# Reshaping a minibinder for a hemerythrin-like protein

The starting design is a 74-residue minibinder with two helices joined by a loop. It lies against a largely helical surface of its target, a hemerythrin-like domain-containing protein from Myxococcota.

Target sequence: MEPTPQIPREDWAAHPNFPAQTLLLGSHENFRILARQVLDLASAHPERAERLFRRWMFAMGSHERYEESKLYPYLSRRWGVSMAPLEAGHEALAERKRAVLDAFERSHEQDRLDRALRDFGDTLRAHLDLEERTVIPLLLELSPDEFADYYALPIRTLLERMSASRSLS

Starting binder: KYTPKELSKELIEAYRMNFYAQVILALLEDDDDDEELKKKAKKMYKKSVKKIKKLTKLNAKLRKEQKKEEKKND

The two are predicted to dock like this:
């Protein structure tokens, strides 16, 4: 039985498979920045905060669907590991997204909006941290043939996973 | 220049440029005031897409070269 890969984060950037992971990591960093930006905008510019959040909620959904339909099943088959904790993180995020949208609709309840946005951000960061620690080492230890098979995606598909809106393409 | 670390740095910068362009356009979506800023953001978006495509193709090329070297060393 092949051991489950565990590569320390400080060793990732030297790995030859790492440049392909920058799409996942870049998307994750965008979502972290989004959560902070929406929170920072929410009191002074709630309409802009809501517009930004709704736009990126769409991109987050696309990202999550890719993970559950392709990434998680592939890694689970290849390495024999459960992705259930990561799928649970997506369910928790769905609950936090609904709470944020409800809070935006109640425009006179700023404390509720702040709490919803902070809870969303905390849930997001916990999920992304766990996912990166789980998934990146597994992707880095793919053999050259496995890597070529998995990462032969068209650039348009890769950018769609990053994009908040198709109207920009 | 294009070790995995160097290539990753260039890709991360290109993805960040792409992200900032999208944020600017989202914030200005219904704003009629600054078409010049919207135009600049659209150019930044397109430039970042081109750079990502170039670097992704380069990564695929470097991965093929690595695969050949590993076969020689088997």
């Amino acid at each position: 039985m092949e051991p489950t890969p565990q590569i320390p984060r400080e060793d990732w950037a030297a790995h030859p498979n790492f440049p392909a992971q920058t799409l996942l990591l870049g998307s994750h960093e965008n979502f972290r920045i989004l959560a902070r930006q929406v929170l920072d905008l929410a009191s002074a510019h709630p309409e802009r905060a809501e517009r930004l959040f709704r736009r990126w909620m769409f991109a987050m959904g696309s990202h999550e669907r890719y993970e559950e339909s392709k990434l998680y099943p592939y890694l689970s088959r290849r390495w024999g590991v459960s992705m259930a904790p990561l799928e649970a993180g997506h369910e928790a995020l769905a609950e936090r997204k609904r709470a944020v949208l409800d809070a935006f609709e109640r425009s006179h309840e700023q404390d509720r909006l702040d709490r919803a946005l902070r809870d969303f951000g905390d849930t997001l960061r916990a999920h992304l941290d766990l996912e990166e620690r789980t998934v990146i080492p597994l992707l880095l230890e793919l053999s050259p043939d496995e890597f070529a098979d998995y990462y032969a995606l068209p650039i348009r598909t890769l950018l769609e996973r990053m994009s908040a809106s198709r109207s920009l393409s | 220049k294009y070790t995995p670390k160097e290539l990753s740095k260039e890709l991360i910068e290109a993805y960040r440029m792409n992200f900032y362009a999208q944020v600017i356009l989202a914030l200005l979506e219904d704003d009629d005031d600054d078409e010049e800023l919207k135009k600049k953001a659209k150019k930044m978006y397109k430039k970042s897409v081109k750079k990502i495509k170039k670097l992704t193709k380069l990564n695929a090329k470097l991965r093929k070269e690595q695969k050949k070297e590993e076969k020689k060393n088997d």

The binder's first helix runs from target Ala13 and Pro19, past Thr22, to Trp56 and Arg51. Its loop forms a salt bridge with target Arg48, and its second helix returns toward target Pro16 and Phe147.

Every structure and outcome here comes from computational prediction, with nothing measured in a laboratory. Each variant is built on and compared with the baseline, the best design so far.

## Variant 1

Problem: Binder Ser8, in the first helix, rests against target Phe18. Binder Asn18, further along, grazes target Met162, and the loop's Asp30 grazes target Arg51. For predicted binding, are S8N, N18P and D30S a keep or a toss?

Solution: Toss; predicted binding worsens greatly, and no reliable pose emerges. Proline lacks the backbone NH that helices use for hydrogen bonding, so N18P is a plausible cause, though it is not tested alone.

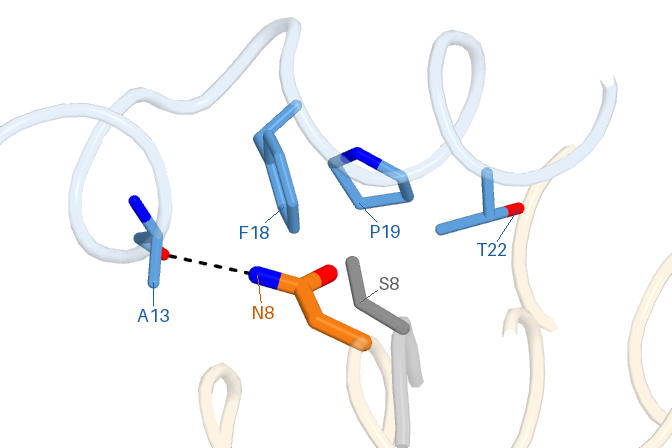
S8N near target Ala13, Phe18, Pro19 and Thr22, with the old side chain gray, the new one orange and target residues blue. These views use one predicted model apiece and draw its polar contacts as dashes; the discussion ignores those that don't recur across predictions.

## Variant 2

Problem: Binder Lys53, in the second helix, makes no lasting target contact. Is K53V predicted to outperform the baseline?

Solution: No; predicted performance is on par, and the baseline stays. Val53 is equally uninvolved. Binder Gln22 and Leu25 lose target Leu168, and binder Glu29 loses target Arg51, suggesting that these contacts matter little.

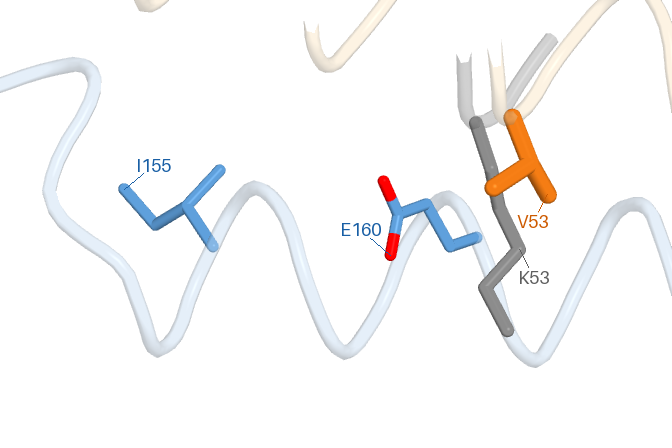
K53V with target Ile155 and Glu160.

## Variant 3

Problem: Binder Tyr15 packs against target Thr22 and Leu23. Binder Arg63 hydrogen-bonds to target Asn17 and leans on Phe147. With Y15T and R63F, does the binder lose predicted affinity?

Solution: Yes, predicted affinity is lost, and the variant is dropped. Binder Thr15 instead meets target Gly26 and makes a backbone hydrogen bond involving target Asn30. Binder Phe63 touches target Pro144, Phe147 and Ala148. The new contacts may not repay the loss of the tyrosine ring, or phenylalanine may fit poorly.

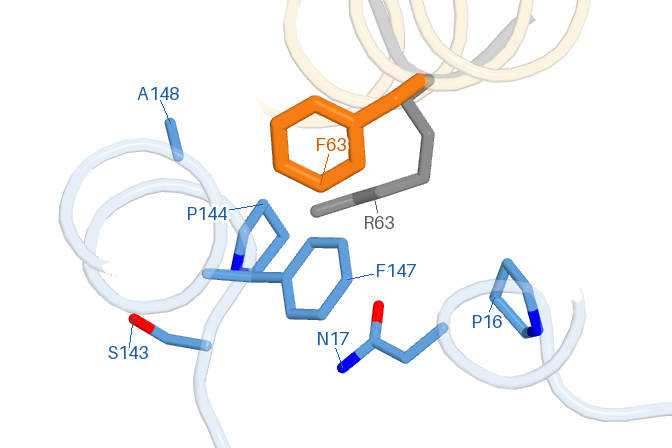
R63F beside target Asn17, Pro144, Phe147 and Ala148.

## Variant 4

Problem: Binder Tyr15 sits on target Thr22 and Leu23, while binder Gln22 lies against target Trp56 and Leu168. Is predicted binding lower or higher after Y15F and Q22R?

Solution: Much lower, with no dependable pose, so neither replacement is kept. Phenylalanine removes only a hydroxyl, whereas arginine brings length and positive charge to a target region already holding Arg51 and Arg55. That makes Q22R the likelier suspect.

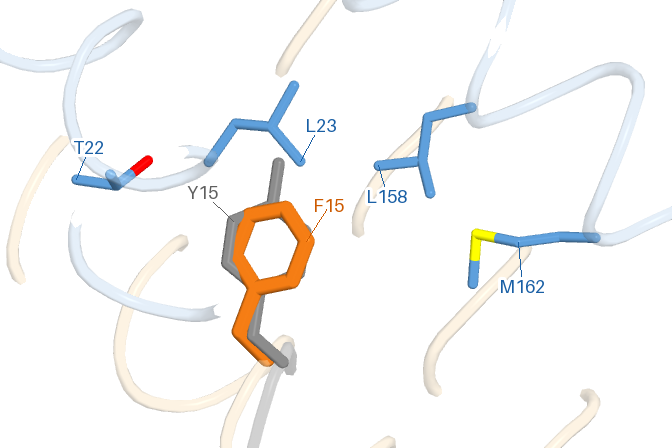
Y15F with target Thr22, Leu23, Leu158 and Met162.

## Variant 5

Problem: Binder Pro4 nestles against target Ala14, His15, Pro16 and Pro19. Binder Ser8 touches target Phe18, and binder Tyr15 covers target Thr22 and Leu23. Does predicted binding get worse or better with P4I, S8T and Y15F?

Solution: Far worse, most likely; the binder cannot be placed with confidence, and the baseline holds. Isoleucine and threonine both branch near the backbone and may crowd this closely fitted end of the helix, but the blame cannot be divided.

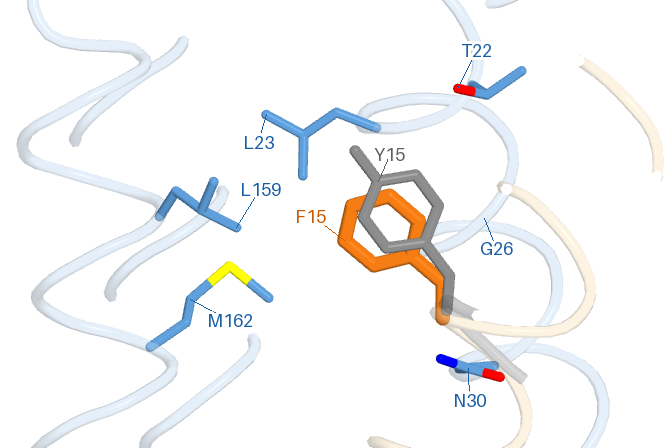
Y15F with target Thr22, Leu23, Gly26 and Asn30.

## Variant 6

Problem: Binder Leu11 packs against target Pro19, binder Gln22 against target Trp56 and Leu168, and the binder loop's Glu29 against target Arg51. Going by predicted binding, should L11D, Q22Y and E29D be kept or tossed?

Solution: Tossed; predicted binding falls sharply and the pose becomes uncertain. Aspartate at binder position 11 would press a charge against a nonpolar proline ring, probably at a cost. The bulky tyrosine could also contribute.

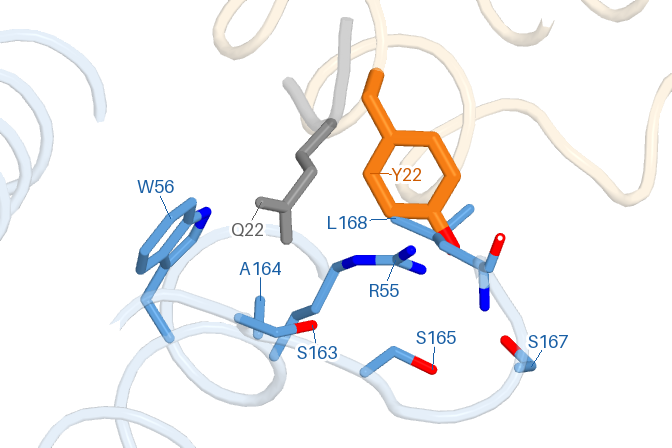
Q22Y, overlaid on the baseline's pose, near target Arg55, Trp56 and Leu168.

## Variant 7

Problem: Binder Tyr15 contacts target Thr22 and Leu23, and binder Gln66, in the second helix, contacts target Pro16. Is it fair to expect Y15F with Q66N to outperform the baseline?

Solution: No; the two are predicted to be on par, so the baseline remains. Binder Phe15 keeps both of tyrosine's partners, while the shorter Asn66 only brushes target Pro16. The hydroxyl appears dispensable, which points toward the accompanying replacements in variants 4 and 5.

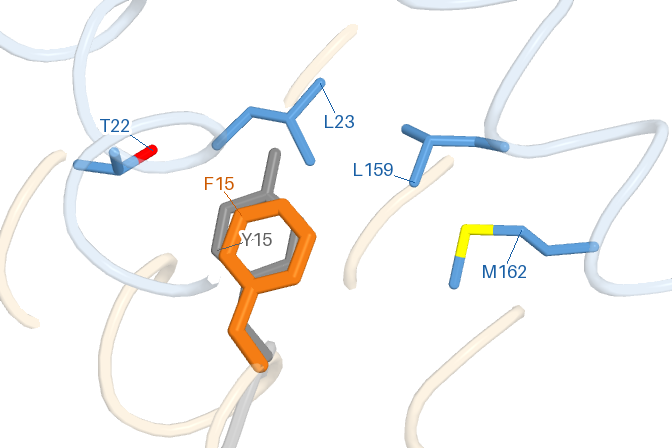
Y15F with target Thr22, Leu23, Leu159 and Met162.

## Variant 8

Problem: Binder Tyr45, in the second helix, touches Leu168 near the target's C-terminus. Does Y45M cost predicted affinity?

Solution: No, predicted affinity is preserved, and the baseline is unchanged. Binder Met45 finds no stable partner, and binder Gln22 also releases target Leu168. The target's tail again seems to offer little.

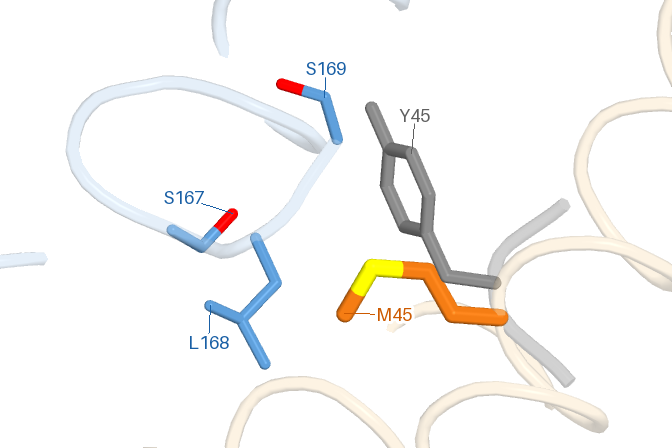
Y45M near target Ser167, Leu168 and Ser169.

## Variant 9

Problem: Binder Ile12, in the first helix, packs against target Thr22. After I12L, is predicted binding lower or higher?

Solution: Higher, and I12L enters the baseline. Binder Leu12 still touches target Thr22, while binder Gln22 loses target Leu168 and binder Glu29 loses its packing with target Arg51. These contacts do not explain the gain. Leucine generally suits helices better than isoleucine does, which may help.

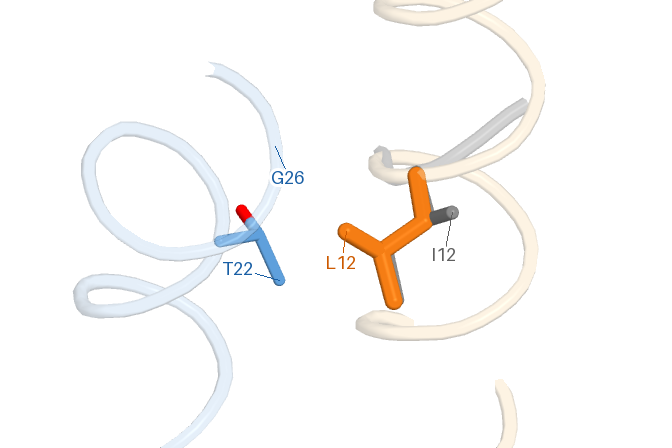
I12L beside target Thr22 and Gly26.

## Variant 10

Problem: Binder Arg63 now touches target Pro16 and Phe147 and hydrogen-bonds to target Asn17. Binder Gln66 also touches target Pro16. Would R63Y and Q66E make predicted binding worse or better?

Solution: Worse, most likely, so both are set aside. Binder Tyr63 reaches only target Ala148, and binder Glu66 just skims target Pro144. An aromatic ring may be awkward at position 63, echoing variant 3, and glutamate may be unwelcome near target Asp145.

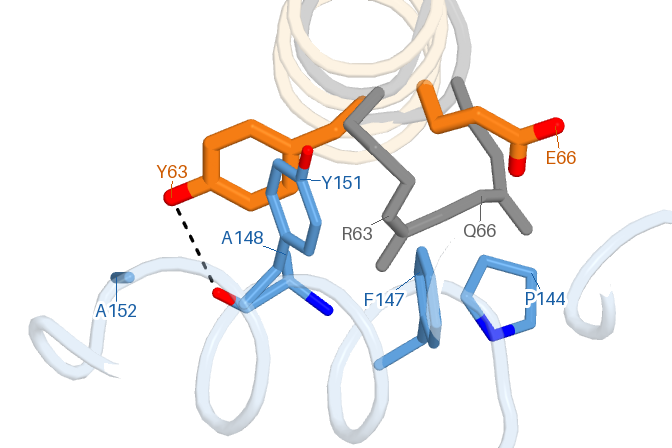
R63Y and Q66E, with the earlier binder overlaid on the new pose, near target Pro144, Phe147, Ala148 and Tyr151.

## Variant 11

Problem: Binder Leu62, in the second helix, has no persistent target partner. In terms of predicted binding, is L62M a keep or a toss?

Solution: Either; predicted binding is about the same, and the baseline retains leucine. Binder Met62 also stays clear of the target, which probably explains the indifference. Elsewhere, binder Tyr15 gains target Met162, and binder Ala26 and Glu29 engage target Arg51, without evident benefit.

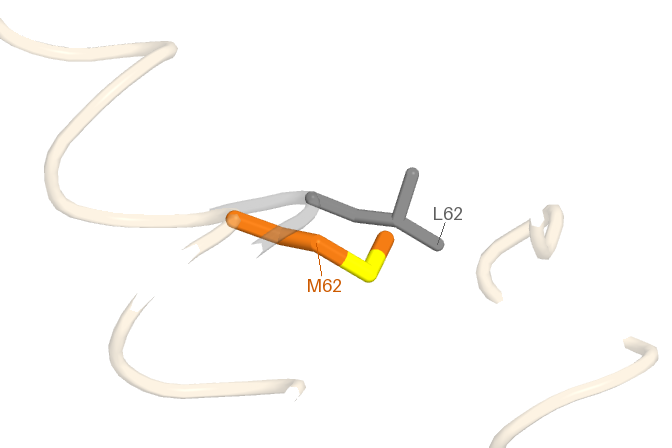
L62M, with no target residue close enough to draw.

## Variant 12

Problem: Binder Ala60 and Lys71 lack regular target contacts, while binder Arg63 meets target Pro16, Asn17 and Phe147. Is the combination A60K, R63V and K71G predicted to outperform the baseline?

Solution: Yes, it is predicted to do better, and all three carry forward. Binder Val63 packs against target Phe147, Ala148 and Tyr151. Binder Lys60 also reaches target Tyr151, while Gly71 remains free. Binder Ser8 gains target Pro19, and binder Phe19 shifts from target Ile33 and Leu34 to Gly26 and Ser27.

Compact valine may suit this nonpolar patch better than the rings tried earlier, and the hydrogen bond to target Asn17 appears expendable. No single replacement can be credited, however.

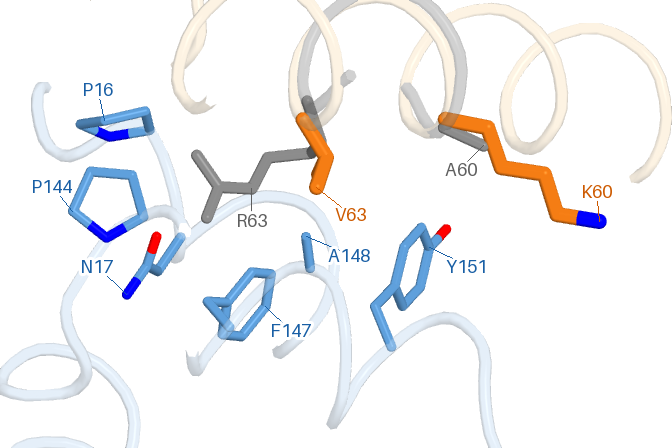
R63V and A60K near target Asn17, Phe147, Ala148 and Tyr151.

## Variant 13

Problem: Binder Lys5 touches target Ala13 and shares a backbone-to-backbone hydrogen bond with it. Binder Gln66 rests on target Pro16. Is predicted affinity lost with K5A and Q66Y?

Solution: No, predicted affinity is preserved, and the baseline stands. Binder Ala5 keeps both interactions; the hydrogen bond needs no particular side chain. Binder Tyr66 spreads across target His15, Pro16 and Pro144, and binder Leu62 gains target Pro19, yet the added contact brings no net advantage.

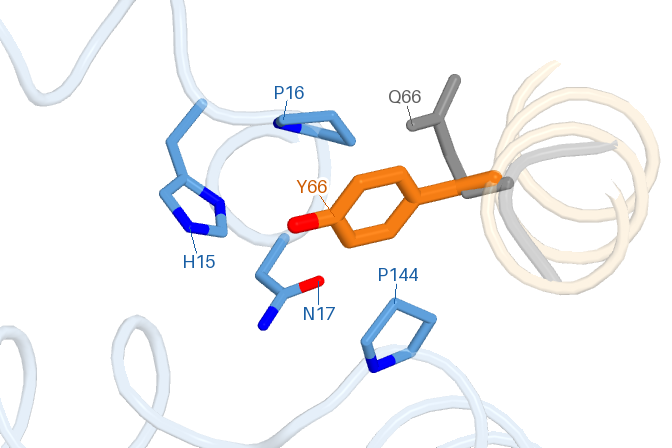
Q66Y with target His15, Pro16, Asn17 and Pro144.

## Variant 14

Problem: Binder Leu7, early in the first helix, packs against target Pro19. Does L7D leave predicted binding lower or higher?

Solution: Far lower, with no credible pose, so leucine stays. This lone replacement suggests that target Pro19 needs nonpolar cover: aspartate is shorter and costly to strip of water. The same reasoning fits L11D in variant 6.

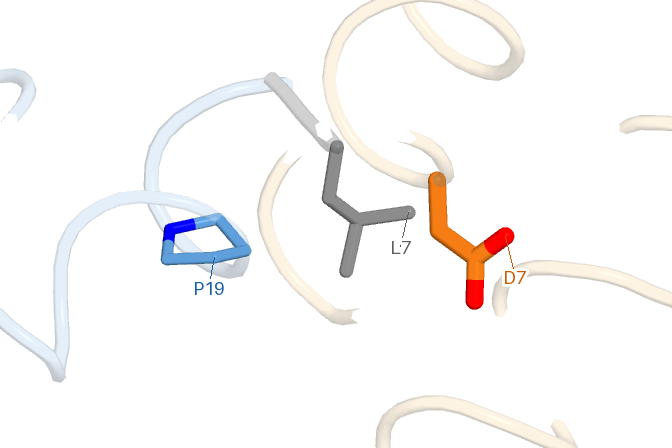
L7D beside target Pro19.

## Variant 15

Problem: Binder Leu28, at the end of the first helix, has no consistent target contact, and binder Gln66 touches target Pro16. Is binding expected to get worse or better with L28N and Q66Y?

Solution: Better, most likely, and both join the baseline. Binder Tyr66 again covers target His15, Pro16 and Pro144, while Asn28 makes no lasting contact. Binder Phe19 leaves target Gly26 and Ser27 for Ile33, Leu34 and Trp56.

Aromatic rings pack well against prolines, but Q66Y also appeared in variant 13 without a gain. Asparagine may help the helix turn into the loop, or K5A may have masked a benefit earlier.

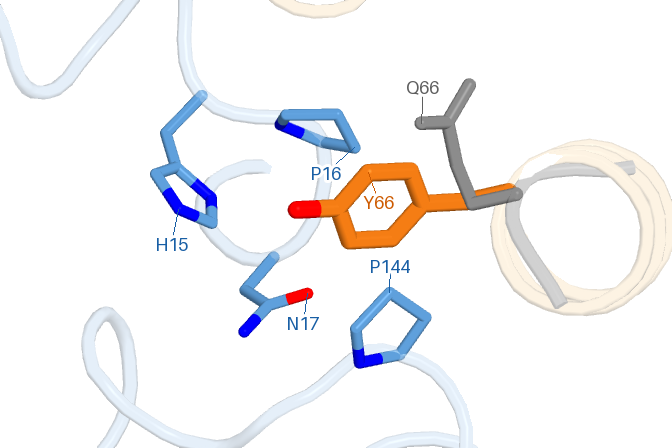
Q66Y near target His15, Pro16, Asn17 and Pro144.

## Variant 16

Problem: Binder Leu11 touches target Pro19 and Thr22. Binder Leu27 packs against target Leu41, Arg48 and Leu52, with a backbone hydrogen bond involving target Arg51, which binder Glu29 grazes. On predicted binding, keep or toss L11M, L27M and E29L?

Solution: Toss; predicted binding worsens. Binder Met11 retains its partners, but Met27 holds only target Leu52, and Leu29 makes no stable contact. Binder Phe19 loses target Ile33 and Leu34, and binder Val23 loses target Leu52. Leucine's branched shape may anchor position 27 better than flexible methionine, though that replacement is not isolated.

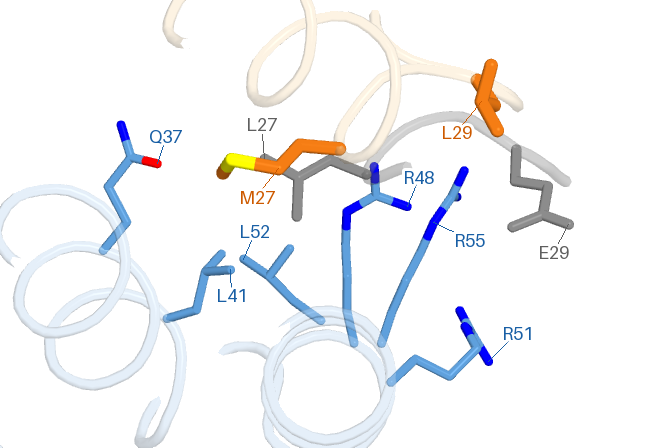
L27M and E29L near target Leu41, Arg48, Arg51 and Leu52.

## What the target wants

The best design is variant 15, carrying I12L, L28N, A60K, R63V, Q66Y and K71G. Its interface is modelled with confidence, and it is predicted to bind far better than the starting design.

Final binder: KYTPKELSKELLEAYRMNFYAQVILALNEDDDDDEELKKKAKKMYKKSVKKIKKLTKLNKKLVKEYKKEEGKND

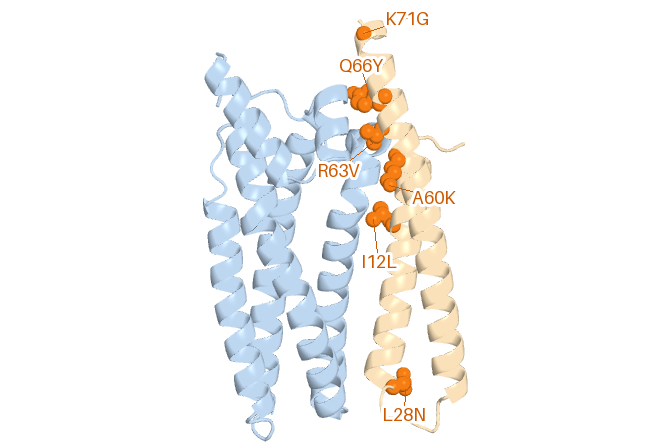
The final complex, with the target pale blue, the binder pale orange and side chains that differ from the start as orange spheres.

The predictions favor a largely nonpolar face on the binder's first helix. Binder Pro4, Leu7 and Leu11 gather around target Pro19, with small Ser8 alongside. Leucine at binder position 12 and an aromatic ring at 15 cover target Thr22. Further along, binder Phe19, Val23 and Leu27 occupy the surface formed by target Ile33, Leu34, Leu41, Leu52 and Trp56, and binder Asp31 pairs with target Arg48.

On the second helix, the favored combination puts compact Val63 against target Phe147, Ala148 and Tyr151, with Lys60 beside it and Tyr66 over target Pro16 and Pro144. Binder positions 45, 53 and 62 tolerate the replacements tried, and reaching target Leu168 appears unnecessary.

The clearest thing to avoid is a negative charge at binder position 7, and probably at 11. With less certainty, because these replacements came in groups, the predictions discourage proline in the middle of the first helix, branched replacements at 4 and 8, larger side chains at 22, methionine at 27 and aromatic rings at 63.